The surface this binder covers belongs to an LppP/LprE family lipoprotein from Cyanobacteriota, and most of it is nonpolar. An exposed strand offers its backbone for pairing, a loop rich in proline and alanine runs beside it, and charged residues sit around the margins. The binder is a 79-residue minibinder. Every structure and every binding effect described here was computed; none was measured in a laboratory.

Target sequence: MGFFASLASSSLMVGAMLLAPGAIAQSDPSGVWLDSDTNWNSPNAALPPAPVVEGGGNLPNCLDSVRPAALYEDALVEAAGWTLTGAAQIFGDTTVVTGMANADGMCRPLAYQVFVFTDGTFSGTLSPIPMDARTDGSLITADLYREGYLSASFNRYAPEDALCCASRSSVLFYQVERLNDAPVVVPQLPASTSPNS

Starting binder sequence: MARRVSEAEIKELVADQKLLAQYRGELSDGSPFVIEQYERGVVFEYEDPDGEIIFYLFEFDDEAEARAFFRALRRYLSR

Co-folded model of the target and the binder:
Amino acid sequence: MGFFASLASSSLMVGAMLLAPGAIAQSDPSGVWLDSDTNWNSPNAALPPAPVVEGGGNLPNCLDSVRPAALYEDALVEAAGWTLTGAAQIFGDTTVVTGMANADGMCRPLAYQVFVFTDGTFSGTLSPIPMDARTDGSLITADLYREGYLSASFNRYAPEDALCCASRSSVLFYQVERLNDAPVVVPQLPASTSPNS
Amino acid sequence: MARRVSEAEIKELVADQKLLAQYRGELSDGSPFVIEQYERGVVFEYEDPDGEIIFYLFEFDDEAEARAFFRALRRYLSR
């Protein structure tokens, strides 16, 4: 609903449906960022806020997929509007937290993101934009295998693939580097993409 | 309070609890360890010198107690 941001002061423009023919412009297919070499993380970036889910979404029906905050970093993610899912991972000063803004009818995460912190400082995300379960470029797993070092795998769908069963996957490694004394998650792009067996 | 358990016993005892956090590290001798925080429990896992994986379960009445113990154990093992 960002379509009306510039008219917020009027508040009389409620409910207008603009059925413009034509596409909602999507500048990139969901998983194409895995094939590029452009890092989306920058030093001293703010933790991105959760996207607004029109109608409130499905999270109230999915409490089994939600966990309470247990860490300082969890509270920062929740303060930005995210709902916590999955266990946090910690190695040394590196902490990894997953947040979602919505869930589908089977309580798979939608509009979700993985956040990395270094000694309590937000250091970046594992994807440039939030992901949706069962879409191209959506996360399969993320592993903090050493302080400041992560790997992740992602679904890669061909147009004919069933939703259950992406035909390929991408593996991407990340390391936390210091740029101008700020910790930044640097993806080692492009990802390695291969057929699933 | 603390008891040594098998992996199968852990899965049964925490089956109704969410895993909240996992801390990984190395002991001073280089042996890997894992501490896991559940809603009402903490699991300490490490590899002994012979390669055997050892598990200890600590059970608590509530999440705040489990969280406090998780933090204390992390500090102790990080020295």

In the starting design, the binder's first strand lay along the target strand that contains Ala88 and Ile90. Binder residues Leu20, Gln22 and Arg24 formed backbone hydrogen bonds there, while Tyr23 rested against Ile90. Just before that strand, binder Lys18 reached the target loop around Val66. The binder's second helix covered the remaining nonpolar ground, with Arg67 against the target's Ala70, and Phe70 and Arg74 against Ile90. Each design below was made from the best design so far and compared with it.

## Design 1: p.Lys18Trp + p.Arg24Phe

Lys18, in the loop before the first strand, used its side chain to hydrogen-bond the backbone of the target's Leu63 and Val66, and lay against Asp64, Val66 and Arg67. Arg24, on the strand, paired with Ile90 through its backbone, while its side chain touched Phe91, formed a salt bridge with Asp143 and hydrogen-bonded the backbone of Leu144. Together, the changes to tryptophan and phenylalanine had a negative predicted effect, and the starting design stayed the best so far. Trp18 covered more of the loop, from Asp64 to Pro68, and Phe24 kept its strand pairing, but the side-chain hydrogen bonds and the salt bridge were gone. Losing two positive charges near acidic residues probably hurt, though the pair cannot be separated.

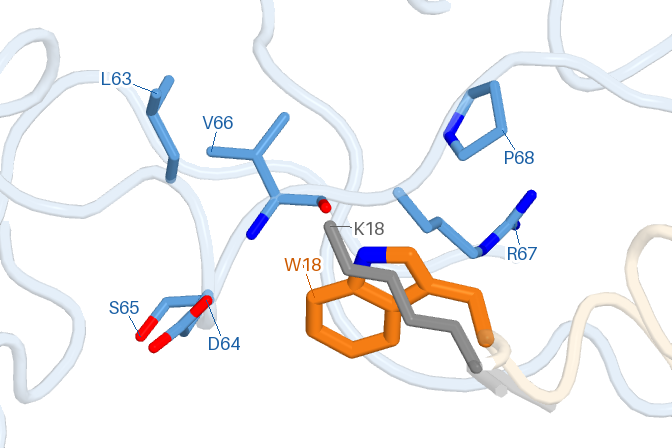
Close-up of p.Lys18Trp near target residues Leu63, Asp64, Ser65, Val66, Arg67 and Pro68, with the old side chain gray, the new one orange and the target blue. Throughout, dashed lines are the polar contacts of just the one model drawn; a bond that most other predictions lack is treated as absent in the text.

## Design 2: p.Leu20Phe

Leu20, on the first strand, touched the target's Arg67, Pro68 and Ala70 and paired with Ala88 through its backbone. With phenylalanine there, predicted affinity was much lower, so the change was dropped. The backbone pairing survived, but of the side-chain contacts only Pro68 remained; elsewhere, binder Arg71 gained a hydrogen bond to the backbone of Ala70. The larger, flat ring probably fitted this spot less well than leucine.

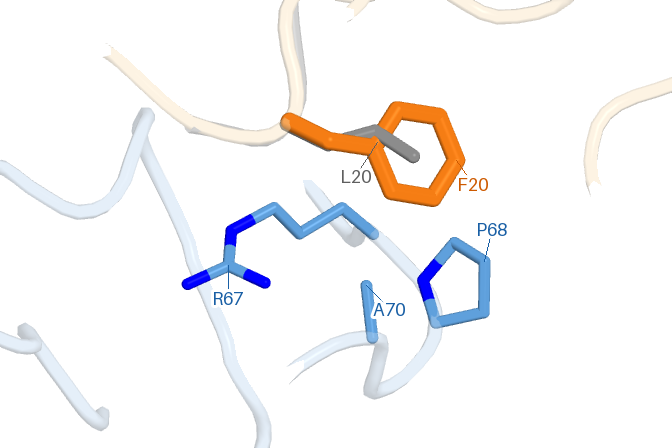
Close-up of p.Leu20Phe near target residues Arg67, Pro68 and Ala70.

## Design 3: p.Leu20Pro

The same leucine, with the same contacts to Arg67, Pro68 and Ala70 and the same pairing with Ala88, was changed to proline. The predicted effect was strongly negative, and the starting design remained the best so far. The model gave no reliable placement on the target, so there were no new contacts to interpret. Proline generally suits a strand poorly because its ring restricts the backbone, which is a likely cause.

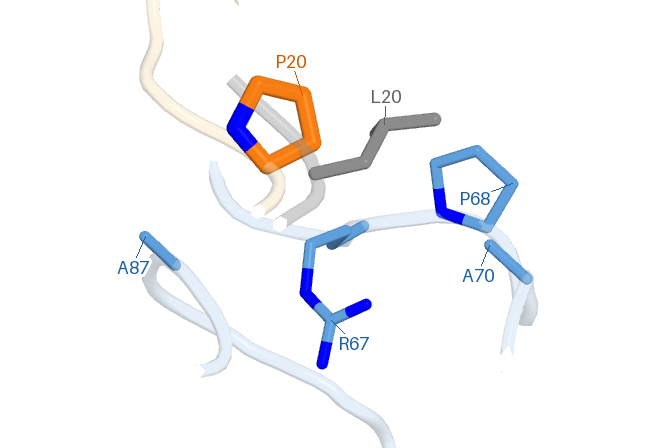
Close-up of p.Leu20Pro near target residues Arg67, Pro68, Ala70 and Ala87.

## Design 4: p.Leu20Glu

Here Leu20 gave way to glutamate, putting a negative charge where a nonpolar side chain had met Arg67, Pro68 and Ala70. Predicted affinity fell by a large margin, and the change was not kept. Glu20 still touched Arg67 and still paired with Ala88, but contact with Pro68 and Ala70 was lost, and binder Lys18 let go of Leu63, Asp64 and Val66. A charged side chain is probably a poor match for the proline and alanine, even with an arginine nearby.

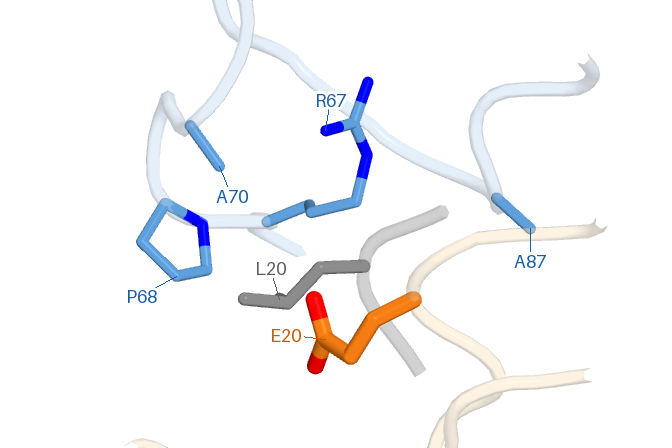
Close-up of p.Leu20Glu near target residues Arg67, Pro68, Ala70 and Ala87.

## Design 5: p.Lys18Gln

Lys18 was changed on its own this time, to a side chain that is polar but uncharged. It had been hydrogen-bonded to the backbone of Leu63 and Val66 and in contact with Asp64, Val66 and Arg67. The predicted effect was negative, and large. Gln18 kept the hydrogen bond to Val66 and the contact with Arg67 but lost Leu63 and Asp64, while binder Arg71 gained a hydrogen bond to the backbone of Ala70. Glutamine is shorter and carries no positive charge to set near Asp64, which may explain the drop. The starting design was still the best so far.

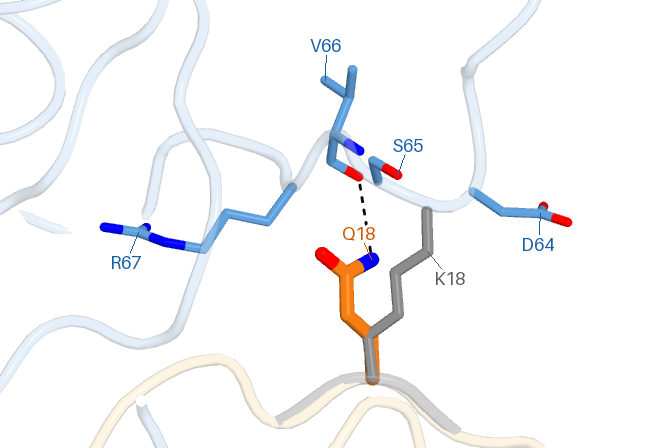
Close-up of p.Lys18Gln, with the old binder laid onto the new pose, near target residues Asp64, Ser65, Val66 and Arg67.

## Design 6: p.Ala21Trp

Ala21, between Leu20 and Gln22 on the first strand, sat close to the target's Ala87, Ala88 and Ile90 without making much contact. Replacing it with tryptophan gave a much lower predicted affinity, and the change was set aside. The model no longer placed the binder dependably, so the new side chain's contacts cannot be read. Tryptophan is far bulkier than alanine, and the likeliest problem is a lack of room.

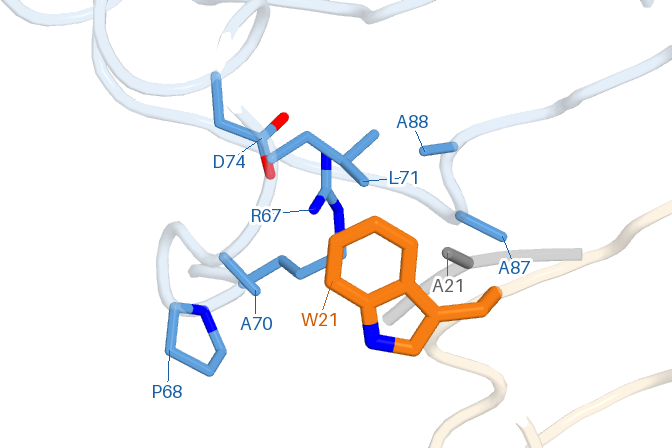
Close-up of p.Ala21Trp near target residues Arg67, Pro68, Ala70, Leu71, Asp74, Ala87 and Ala88.

## Design 7: p.Arg67Ile

On the binder's second helix, Arg67 lay against the target's Ala70. The change to isoleucine had a positive predicted effect, and this became the best design so far. Ile67 touched the same alanine, so the contact itself did not change. A nonpolar side chain probably suits that small nonpolar neighbor better than a charged one.

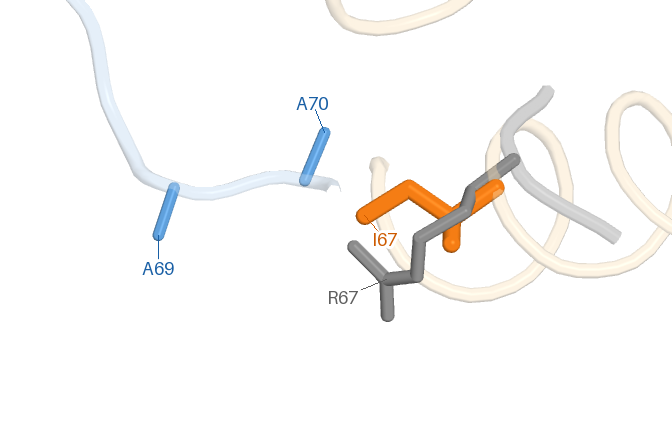
Close-up of p.Arg67Ile near target residues Ala69 and Ala70.

## Design 8: p.Leu20Val + p.Arg24Ile

Two strand positions changed together: Leu20, against Arg67, Pro68 and Ala70, and Arg24, with its contact to Phe91, its salt bridge to Asp143 and its hydrogen bond to the backbone of Leu144. Predicted affinity was far lower, so p.Arg67Ile alone was carried forward. Both residues kept their backbone pairing, and Ile24 still met Phe91. Val20, however, touched only Pro68, the polar links of Arg24 disappeared, and binder Lys18 lost Arg67. The shorter valine and the missing charge may both have contributed; this design cannot say how much each mattered.

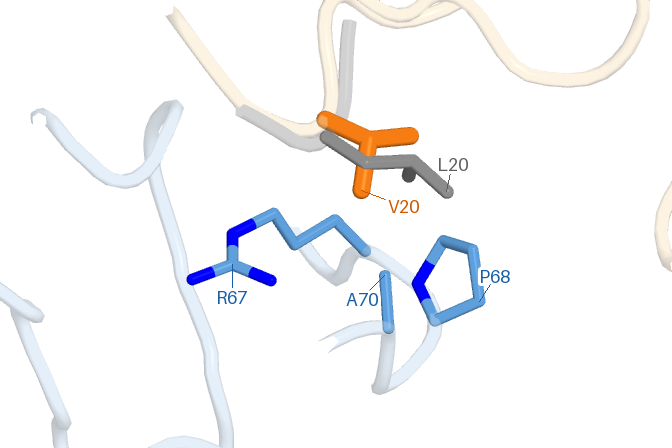
Close-up of p.Leu20Val near target residues Arg67, Pro68 and Ala70.

## Design 9: p.Ile67Phe

The newly installed Ile67, resting on the target's Ala70, was exchanged for phenylalanine. The predicted effect was negative, and isoleucine stayed. Phe67 actually reached further, touching Leu71 as well as Ala70, so the contacts alone do not explain the result. The ring's greater size may have been awkward here.

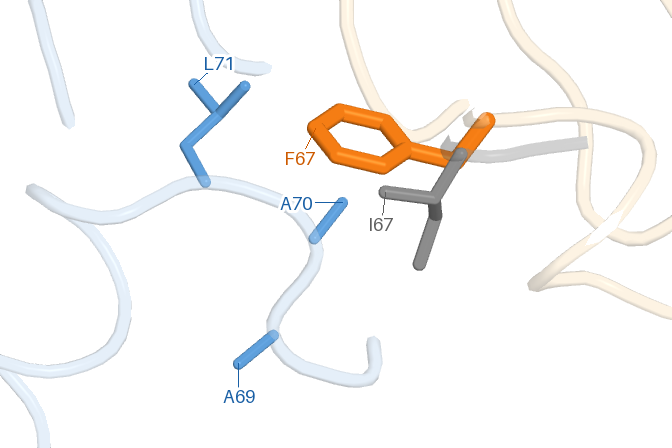
Close-up of p.Ile67Phe near target residues Ala69, Ala70 and Leu71.

## Design 10: p.Phe70Leu

Phe70, one helical turn from Ile67, lay against the target's Ile90. Changing it to leucine left predicted affinity about the same, and the best design so far was not replaced. Leu70 held no lasting contact with the target, and binder Ile67 and Arg74 also lost theirs, to Ala70 and Ile90. Such losses would suggest a weaker interface, so the contacts leave this near-tie unexplained.

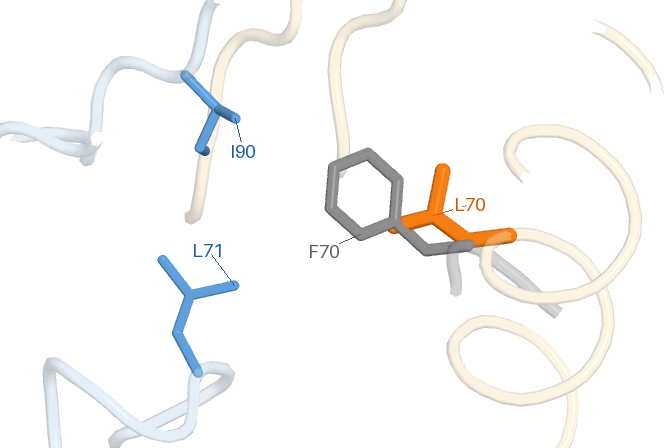
Close-up of p.Phe70Leu near target residues Leu71 and Ile90.

## Design 11: p.Arg24Tyr + p.Glu39Leu

Arg24 again had its salt bridge to Asp143, its hydrogen bond to the backbone of Leu144 and its contact with Phe91; Glu39, in a binder loop, only came near the target's Pro68. The pair produced essentially no predicted change and was not carried forward. Tyr24 kept the pairing with Ile90 and the contact with Phe91 but lost both polar links, while Leu39 settled against Pro68. The new nonpolar contact may have offset the lost charge pairing, but neither effect was isolated.

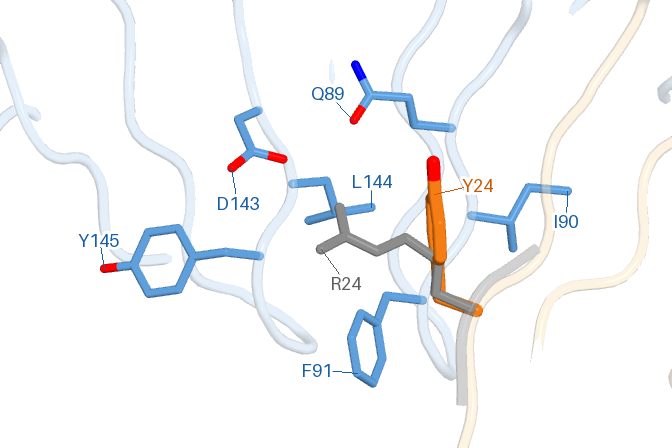
Close-up of p.Arg24Tyr near target residues Gln89, Ile90, Phe91, Asp143, Leu144 and Tyr145.

## Design 12: p.Leu20Ser + p.Ala21Gly

This design trimmed two neighbors on the first strand: Leu20, in contact with Arg67, Pro68 and Ala70, and Ala21, close to Leu71, Ala87, Ala88 and Ile90. The predicted effect was negative by a wide margin, and both changes were dropped. No trustworthy placement came out of the model, so no contacts can be compared. Serine is small and polar, and glycine makes a strand more flexible; either could have done harm.

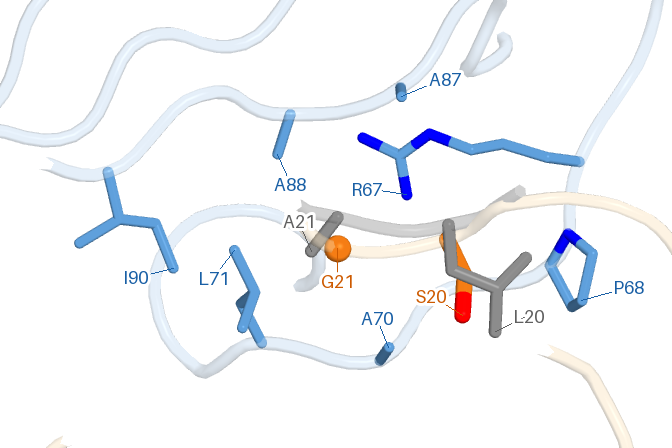
Close-up of p.Leu20Ser + p.Ala21Gly, laid onto the earlier design's pose, near target residues Arg67, Pro68, Ala70, Leu71, Ala87, Ala88 and Ile90.

## Design 13: p.Ala21Pro

Ala21, still lying near Leu71, Ala87, Ala88 and Ile90, was changed to proline. Predicted affinity was much lower, and the best design so far stood. Again the binder could not be placed with any certainty. Proline's restricted backbone probably disturbed the strand, as it may have done at position 20.

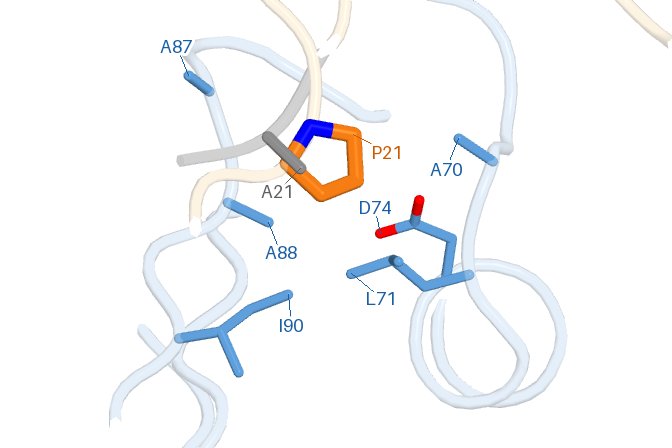
Close-up of p.Ala21Pro, laid onto the earlier design's pose, near target residues Ala70, Leu71, Asp74, Ala87, Ala88 and Ile90.

## Design 14: p.Tyr23Leu

Tyr23, on the first strand, rested on the target's Ile90. With leucine in its place the predicted effect was positive, and this became the best design so far. Leu23 kept the contact with Ile90. On the second helix, Phe70 also met Leu71, Arg71 hydrogen-bonded the backbone of Ala70, and Arg74 formed a salt bridge with the target's Glu73. A wholly nonpolar side chain probably suits Ile90 better than one with a hydroxyl group.

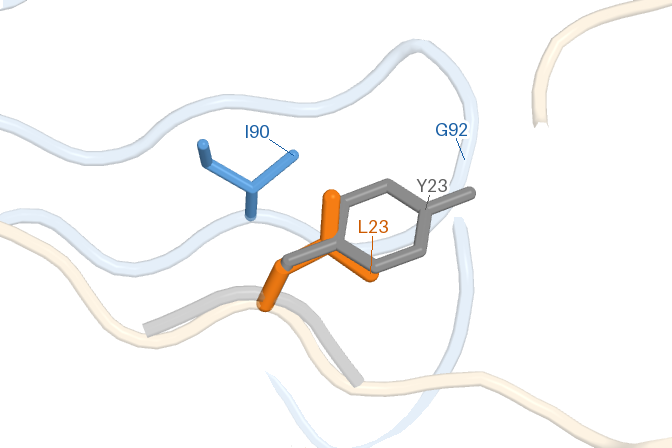
Close-up of p.Tyr23Leu near target residues Ile90 and Gly92.

## Design 15: p.Ala21Ile

Ala21, near Ala87, Ala88 and Ile90, became isoleucine, a branched nonpolar residue. Predicted affinity was lower, and alanine was retained. Ile21 did gain contact with Leu71 and Ile90, but Leu20 lost Ala70, Phe70 lost Leu71, and Arg74 lost its salt bridge with Glu73. The added bulk may have cost more around it than it gained.

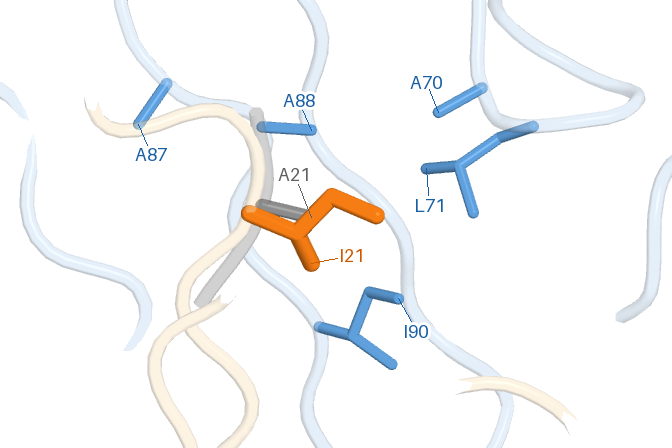
Close-up of p.Ala21Ile near target residues Ala70, Leu71, Ala87, Ala88 and Ile90.

## Design 16: p.Ala21Val + p.Gln37Leu

Ala21 was changed once more, to the slightly smaller valine, along with Gln37 on the binder's second strand, which only skirted the target's Ala70. Predicted affinity was higher, and both changes were carried forward in the new best design so far. Val21 touched Leu71, Ala88 and Ile90, while Leu37 stayed at the edge of Ala70. Valine's modest nonpolar bulk may suit the site, but the gain belongs to the pair.

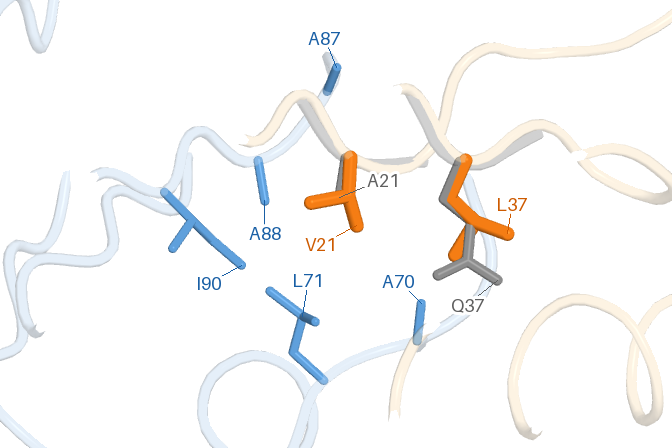
Close-up of p.Ala21Val + p.Gln37Leu near target residues Ala70, Leu71, Ala87, Ala88 and Ile90.

## Design 17: p.Leu20Glu

Glutamate at position 20 was tried again, now beside Val21 and Leu23. Leu20 still touched Arg67, Pro68 and Ala70 and paired with Ala88. The predicted effect was negative, plainly so, though less severe than in the earlier background, and leucine stayed. Glu20 kept Arg67, Pro68 and the backbone pairing but lost Ala70. Lys18 lost Leu63 and Asp64, and binder Glu63 lost Pro68. A negative charge still seems ill suited to this largely nonpolar spot.

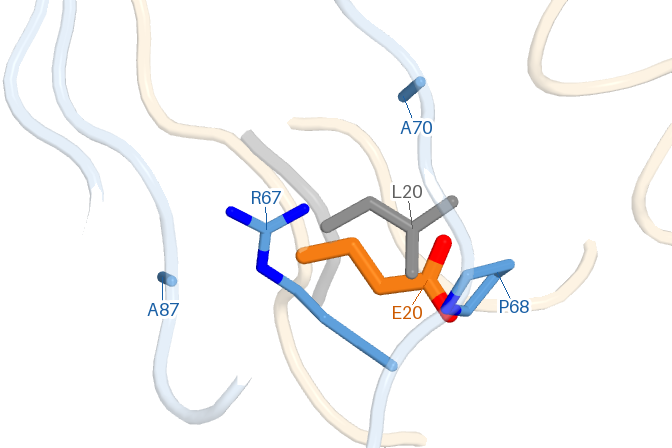
Close-up of p.Leu20Glu near target residues Arg67, Pro68, Ala70 and Ala87.

## Design 18: p.Arg24Gln + p.Glu63Thr

Arg24 held its salt bridge to Asp143, its hydrogen bond to the backbone of Leu144 and its contact with Phe91, while binder Glu63, on the second helix, touched the target's Pro68. Predicted affinity was about the same after both changes, and neither was kept. Gln24 retained everything but the salt bridge; Thr63 held no stable contact. Phe70 also lost Leu71 and Ile90, and Arg74 lost Glu73. These losses do not account for so even a result.

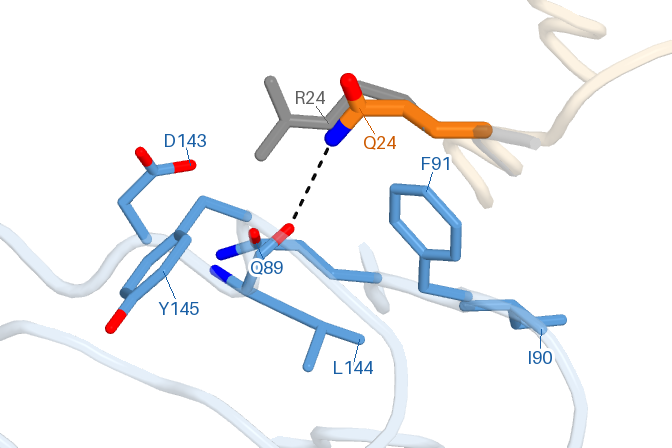
Close-up of p.Arg24Gln near target residues Gln89, Ile90, Phe91, Asp143, Leu144 and Tyr145.

## The overall best design

The overall best was the design with p.Ala21Val + p.Tyr23Leu + p.Gln37Leu + p.Arg67Ile. Its predicted affinity was far higher than that of the starting design, and its interface was modelled with confidence.

Final binder sequence: MARRVSEAEIKELVADQKLLVQLRGELSDGSPFVIELYERGVVFEYEDPDGEIIFYLFEFDDEAEAIAFFRALRRYLSR

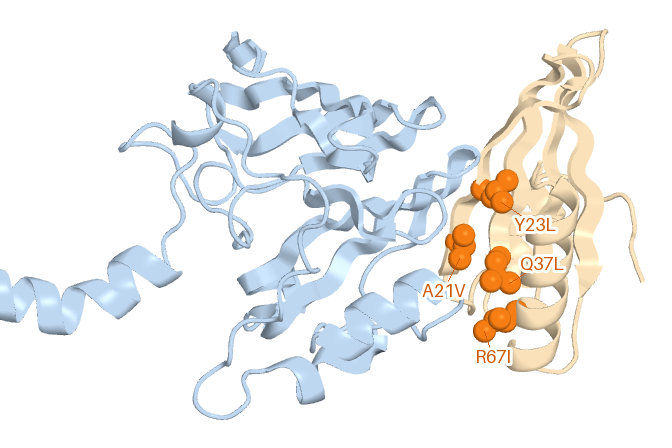
The whole final complex, with the target pale blue, the binder pale orange and the side chains that differ from the start shown as orange spheres.

## What this target wants from a binder

The predictions favor a nonpolar first strand paired with the target strand at Ala88 and Ile90. Position 20 carries much of the interface and should stay leucine: phenylalanine, proline and glutamate each lowered predicted affinity, as did valine and serine in paired changes. Position 21 has limited room. Valine was favored, though only together with Leu37, while isoleucine, tryptophan and proline were not. At position 23, leucine was preferred to tyrosine against Ile90.

Before the strand, position 18 is best kept as lysine, whose long, positively charged side chain reaches the loop near Asp64; glutamine alone was much worse. On the second helix, position 67 favors isoleucine over both arginine and phenylalanine beside Ala70. Position 70 tolerated leucine in place of phenylalanine.

Arginine at position 24 makes attractive polar contacts, yet tyrosine and glutamine, each tested with a second change, left the prediction about level, so its importance remains open. What to avoid is clearer: proline in the first strand, charge at position 20, and large side chains at position 21.